# Substitutions in a minibinder against a bacterial STAS domain-containing protein

The site on this bacterial STAS domain-containing protein posed a problem of mixed chemistry. Its helices presented leucines beside small serine and glycine residues, with lysines and glutamates among them, so a binder had to cover nonpolar surface while accommodating nearby charges.

Target sequence: MTIDTAITQKENETEIMITGELDEQGAEQLKEAFTALLAQAPTVVKINLIGTEIMGSSAIGKILLFYKNFTVGGGRLSVINLAPHLLELFKELKLDSLFPIVGR

Starting three-helix binder: DEKEKIKALLEALKEFAKAALEMFKHEKDDDDKRRKLQNLINKLEEALKGFDDHDDDDKFNKIVNNIFDELDEIIS

A model of the two together, with the target as the first chain:
């Protein structure tokens, strides 16, 4: 365990703020949060990682799955407040070619 | 256009799968996950190699959906 998620909605933008470690168990909680989020049919989503220093491969995979499912419906994703080492990892994986990524 | 976005997605997924293969070697993971990741990489390489040769969008979409279904299984 564990992560905490906080969802905020402003002007047709939905932000999901994630706090805690995105290890395998945290990644499963993230999947559940993404499923609930998609059910609300958002059009713009920001994933706020200000509270996350650790992210394993399972969490990155779930973000990619979310992106695929979200953009099929025309949604727009961005990821903000990435710790420097996560920003470099996301760039190395070419995720910045799919959606905007912003460091802290 | 949409086809270029899908190509970028498949390329990013391939880079992710390569990185994940190395990460799972360090996480006492079973050989099954590594084998599935290697199979996924092979499918991604074939899909990207033939990307411009597809003349049937429905068939190509099924290939892409299968790739993401396999990803979901691996990371479940």
């Amino acid at each position: 365990m564990t992560i905490d998620t906080a969802i905020t909605q402003k002007e047709n933008e939905t932000e999901i703020m994630i706090t805690g470690e995105l290890d395998e168990q945290g990644a499963e909680q993230l999947k559940e949060a993404f499923t609930a989020l998609l059910a609300q049919a958002p059009t713009v989503v920001k994933i706020n990682l200000i509270g996350t220093e650790i992210m394993g491969s399972s969490a990155i995979g779930k973000i990619l799955l979310f992106y695929k499912n979200f953009t099929v419906g025309g949604g727009r994703l961005s990821v903000i407040n990435l710790a420097p080492h996560l920003l470099e990892l996301f760039k190395e994986l070419k995720l910045d070619s799919l959606f905007p990524i912003v460091g802290r | 256009d949409e086809k270029e976005k899908i190509k970028a997605l498949l390329e990013a997924l391939k880079e992710f799968a390569k990185a994940a293969l190395e990460m799972f070697k360090h996480e006492k993971d079973d050989d099954d996950k590594r084998r599935k990741l290697q199979n996924l990489i092979n499918k991604l390489e074939e899909a990207l190699k033939g990307f411009d040769d597809h003349d049937d969008d429905d068939k190509f979409n099924k290939i892409v959906n299968n790739i993401f279904d396999e990803l979901d299984e691996i990371i479940s």

All structures and effects on binding described here were computed, and none was measured. Each design was made from, and compared with, the best binder so far, called the parent sequence.

## I to L at position 75

Replacing I with L at position 75, in helix 3, was expected to help. I75 had touched target G61, K62 and L65. In a shifted pose, L75 lay against target S57, I60 and G61, with backbone hydrogen bonds to S57 and S58, while binder F16 and A19 reached target L93. This reseating may explain the gain, and L75 was carried forward.

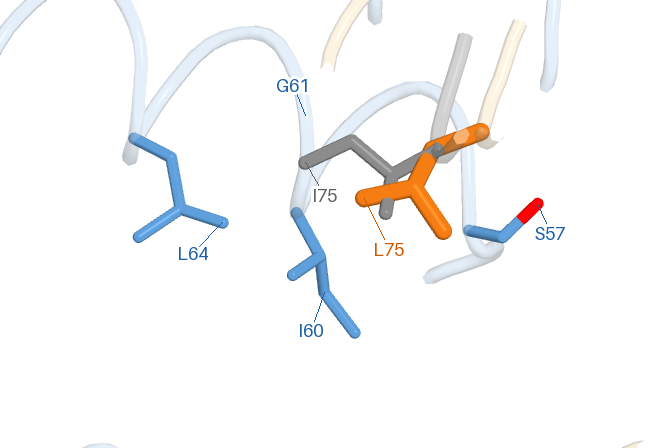
I to L at position 75 (old binder overlaid on the new pose), with the old side chain gray, the new orange, and target S57, I60, G61 and L64 blue. The close-ups each come from a single predicted structure, whose polar contacts are dashed; the description keeps to bonds found in a majority of the models.

## E to Q at position 15

E to Q at position 15, in helix 1, gave a predicted loss. E15 had rested against target K94, which Q15 only grazed, and binder D69 lost its salt bridge to target K68. Removing a negative charge near a lysine may have cost some attraction in this pose.

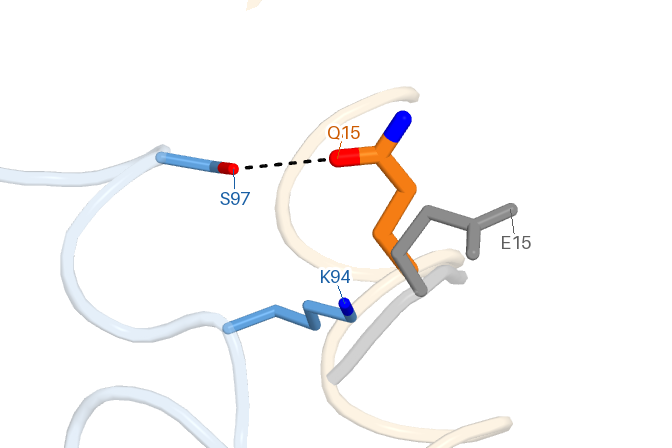
E to Q at position 15, with target K94 and S97.

## E to Q at position 15 and A to F at position 19

With E to Q at position 15 and A to F at position 19, the design was predicted to bind far more tightly. A19 had touched only target L93, whereas F19 spanned S57, L89 and L93. The pose shifted, with Q15 meeting target L93 and K94, and binder E11 forming a salt bridge to K94. Since Q15 alone had been unfavorable, the gain probably came from the ring covering more leucine surface. Both substitutions entered the parent sequence.

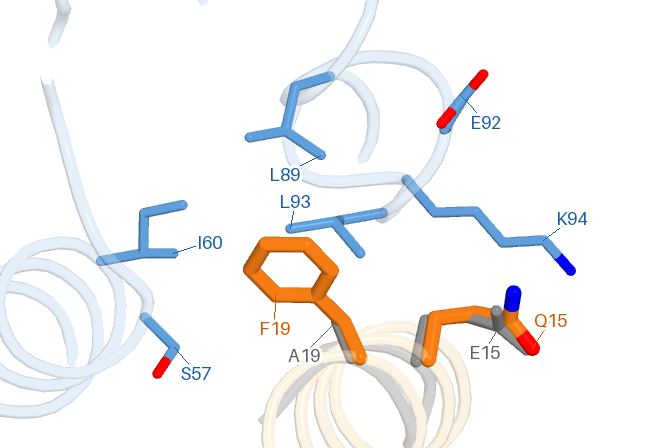
E to Q at position 15 and A to F at position 19, with target S57, L89, L93 and K94.

## E to R at position 22

E to R at position 22 left predicted binding about the same. Neither side chain engaged the target steadily from this part of helix 1, and E22 was retained.

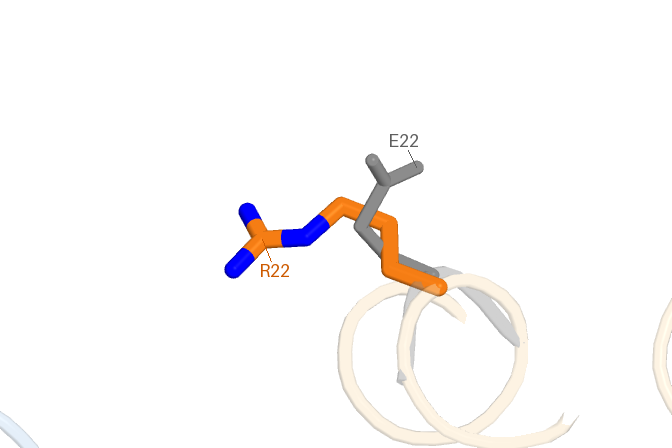
E to R at position 22, with no target residue near enough to draw.

## D to M at position 72

D to M at position 72, in helix 3, was expected to hurt. M72 kept the aspartate's contact with target L65 and added G61, but binder L75 lost its contact with G61 and its backbone hydrogen bond to target K62. The longer side chain may have displaced its neighbor.

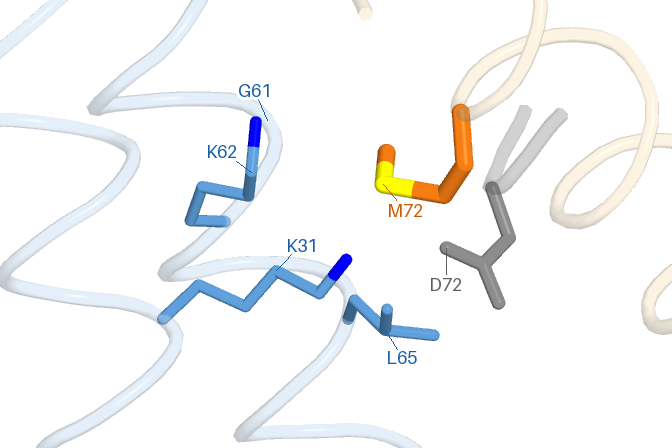
D to M at position 72, with target K31, G61, K62 and L65.

## L to I at position 75

Reverting L to I at position 75 made little predicted difference. Both isomers touched target G61 and made a backbone hydrogen bond to K62, and I75 also leaned on target K62 and L65. Leucine's earlier advantage apparently depended on the surrounding sequence or pose. L75 stayed.

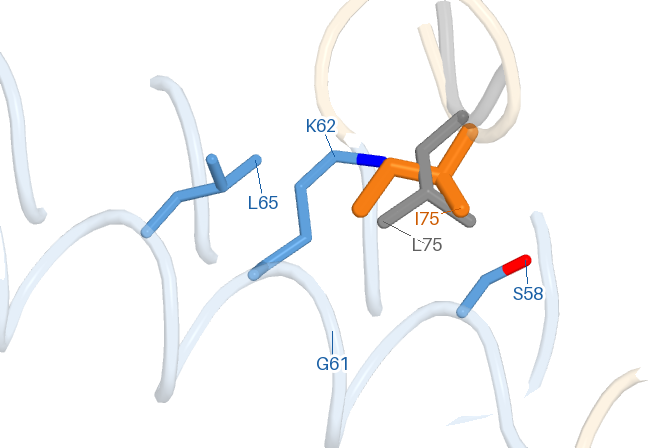
L to I at position 75, with target S58, G61, K62 and L65.

## L to F at position 13

A large predicted loss followed L to F at position 13, in helix 1. L13 had made no lasting target contact. F13 reached target L64, but binder E11 and A12 lost hold of target K94, suggesting that the added bulk disturbed how the helix sat.

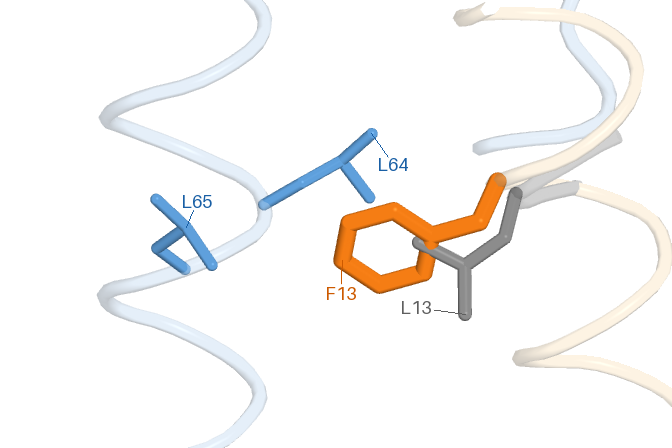
L to F at position 13, with target L64 and L65.

## D to K at position 31 and E to K at position 46

D to K at position 31 with E to K at position 46 was predicted to be roughly neutral. Neither helix 2 position held a target contact before or after the charge reversals, and the parent sequence was kept.

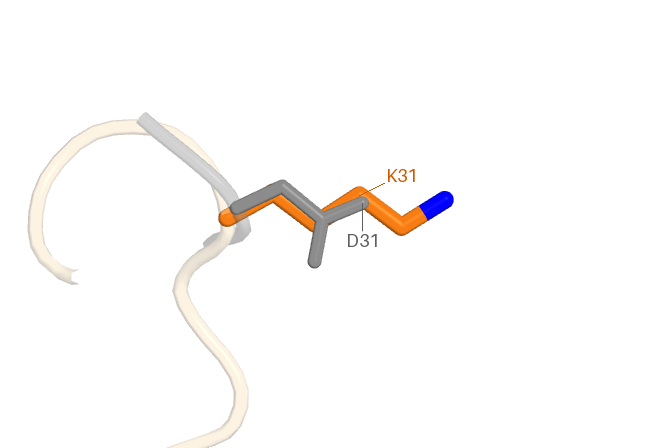
D to K at position 31, with no target residue within drawing range.

## A to W at position 12

With A to W at position 12, the design was predicted to bind far more weakly. A12 had fitted against target K94 and L98. W12 added target L64 and L95 and a hydrogen bond to the L93 backbone, but the pose shifted, breaking binder E11's salt bridge and pulling binder Q15 off target L93 and K94. The indole was probably too large for this close approach.

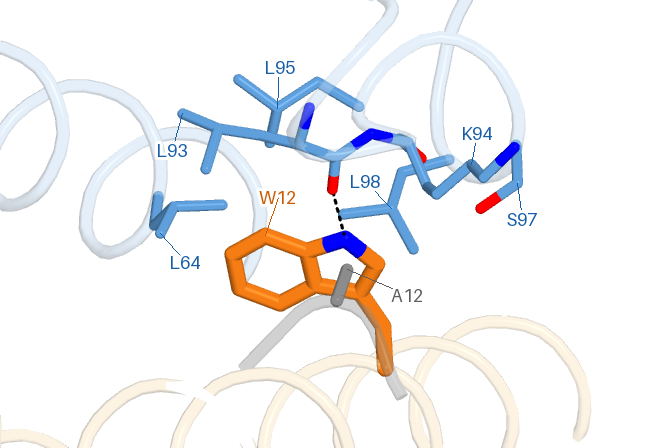
A to W at position 12, with target L64, L93, K94, L95 and L98.

## M to S at position 23 and F to D at position 68

M to S at position 23 with F to D at position 68 was expected to hurt greatly. S23 only brushed target S57, where M23 had packed. F68 had lain against target L64 and K68, while D68 touched L65 and formed a salt bridge with K68. The ion pair apparently could not repay the lost nonpolar packing, though neither substitution was tested alone.

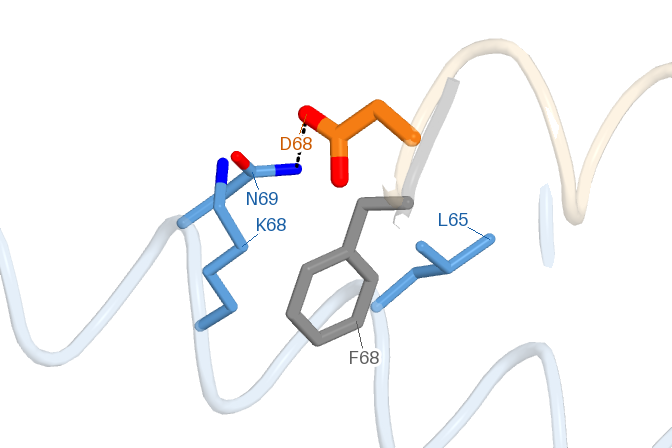
F to D at position 68 (old binder overlaid on the new pose), with target L65, K68 and N69.

## L to M at position 9 and F to H at position 19

Predicted binding hardly changed with L to M at position 9 and F to H at position 19. M9 preserved the contacts with target Y67 and L98, while H19 kept target L89 and L93 but lost S57. A flexible nonpolar chain and another flat ring seemed adequate together, but were not adopted.

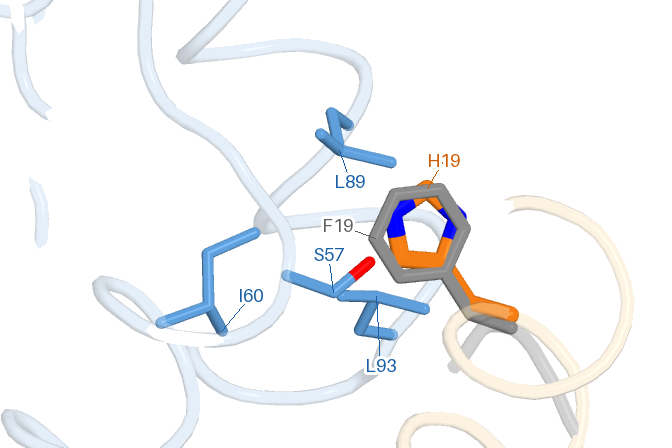
F to H at position 19, with target S57, I60, L89 and L93.

## E to K at position 11 and L to F at position 71

E to K at position 11 with L to F at position 71 produced a large predicted loss. K11 gave up the salt bridge to target K94. F71 pressed on target G61, L64 and L65, where L71 had made no steady contact. The charge reversal, crowding by the ring, or both could have been responsible.

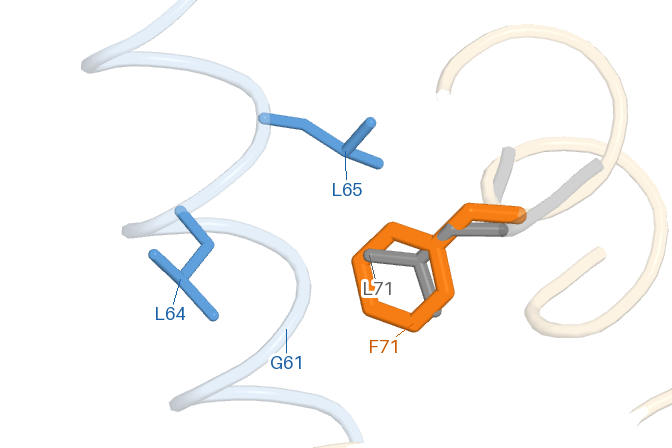
L to F at position 71, with target G61, L64 and L65.

## A to Y at position 20 and E to K at position 27

A to Y at position 20 with E to K at position 27 was expected to hurt. A20 had skimmed target S57, whereas Y20 packed against it and hydrogen-bonded to S58. In the binder's loop, K27 removed a like-charge pairing with target E24. These apparent benefits may have been outweighed as binder E11 and A12 left target K94, and binder M23 left S57.

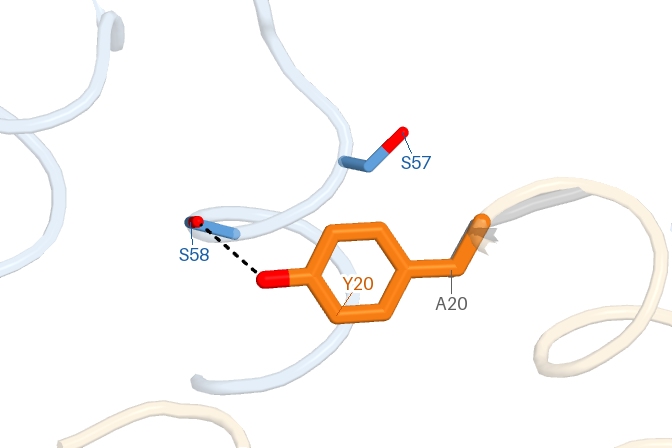
A to Y at position 20, with target S57 and S58.

## L to M at position 9 and F to N at position 16

The design with L to M at position 9 and F to N at position 16 was predicted to bind more weakly. F16 had covered target S57, I60, G61 and L64. N16 hydrogen-bonded to the S57 backbone but lost G61 and L64, while M9 traded target L98 for L64 and K68. Because M9 had been tolerated in another pairing, losing the ring was the likelier cause.

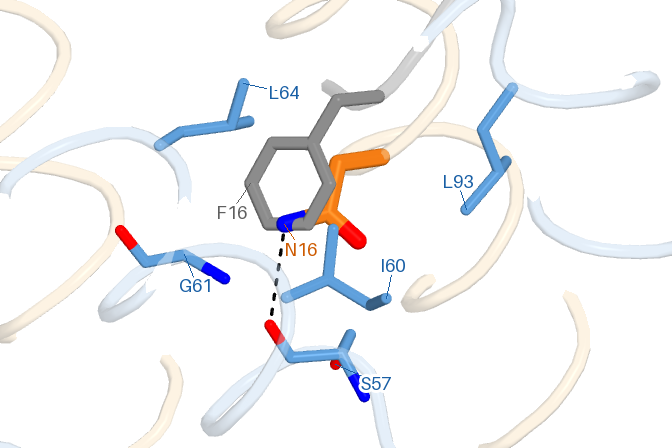
F to N at position 16, with target S57, I60, G61, L64 and L93.

## L to S at position 71

L to S at position 71 brought a large predicted loss. Neither residue touched the target consistently, so direct contacts did not explain it. The leucine may have supported the binder's own core.

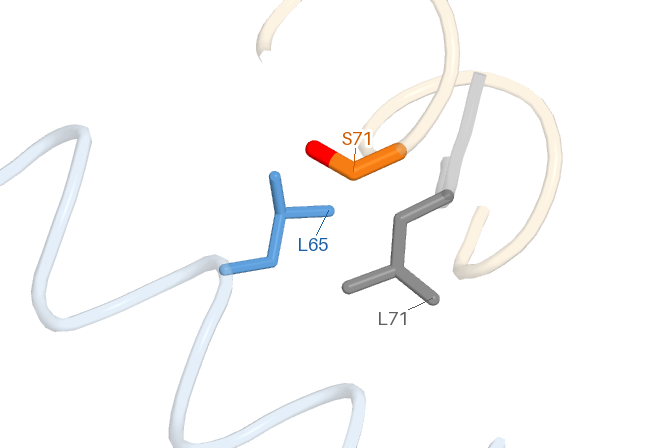
L to S at position 71, with target L65.

## A to G at position 20 and N to Y at position 65

A to G at position 20 with N to Y at position 65 gave a predicted loss. G20, like A20, scarcely reached target S57, while Y65 lost the hydrogen bond that N65 had made to target K68. Glycine may also have loosened helix 1, and the two effects were not separated.

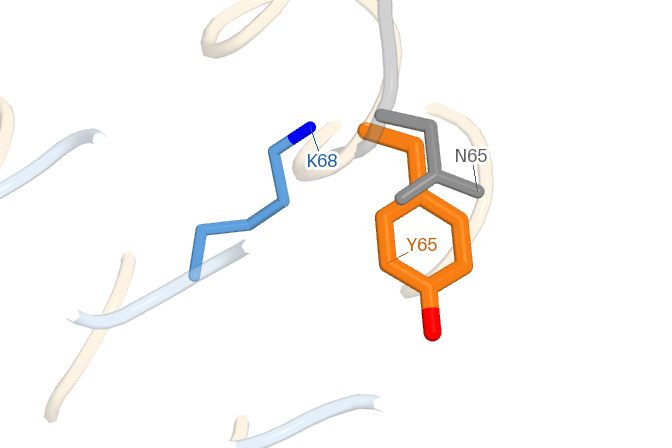
N to Y at position 65, with target K68.

## The final design and the target's preferences

The best design carried E to Q at position 15, A to F at position 19 and I to L at position 75. It was predicted to bind far more tightly than the starting binder, with a confidently modelled interface.

Final sequence: DEKEKIKALLEALKQFAKFALEMFKHEKDDDDKRRKLQNLINKLEEALKGFDDHDDDDKFNKIVNNIFDELDEILS

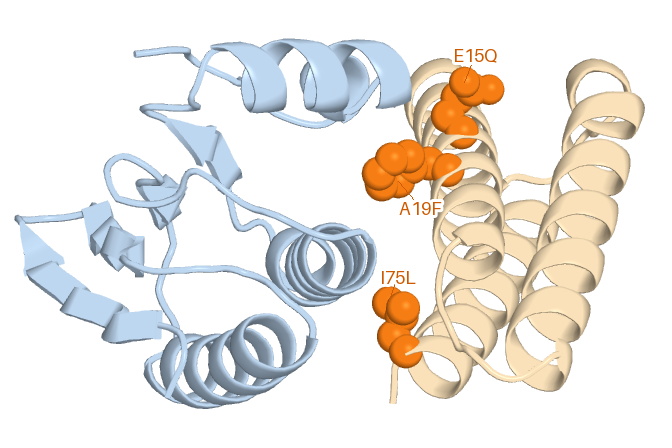
The final complex, with the target pale blue, the binder pale orange and the substituted side chains as orange spheres.

The predictions favored rings at binder positions 16, 19 and 68: F16 over target I60, G61 and L64, F19 (or possibly histidine) on target L89 and L93, and F68 against target L64 and K68. Around these they favored a small residue at position 12, a nonpolar chain at 9, and leucine or isoleucine at 75. The best model also held polar links from binder E11 to target K94 and from binder N65 to target K68.

The predictions disfavored extra bulk at positions 12, 13 and 72, replacement of binder L71, and designs that traded interface rings for small polar groups. Charge reversals away from the site offered little, and added contacts often failed to help when existing ones were lost.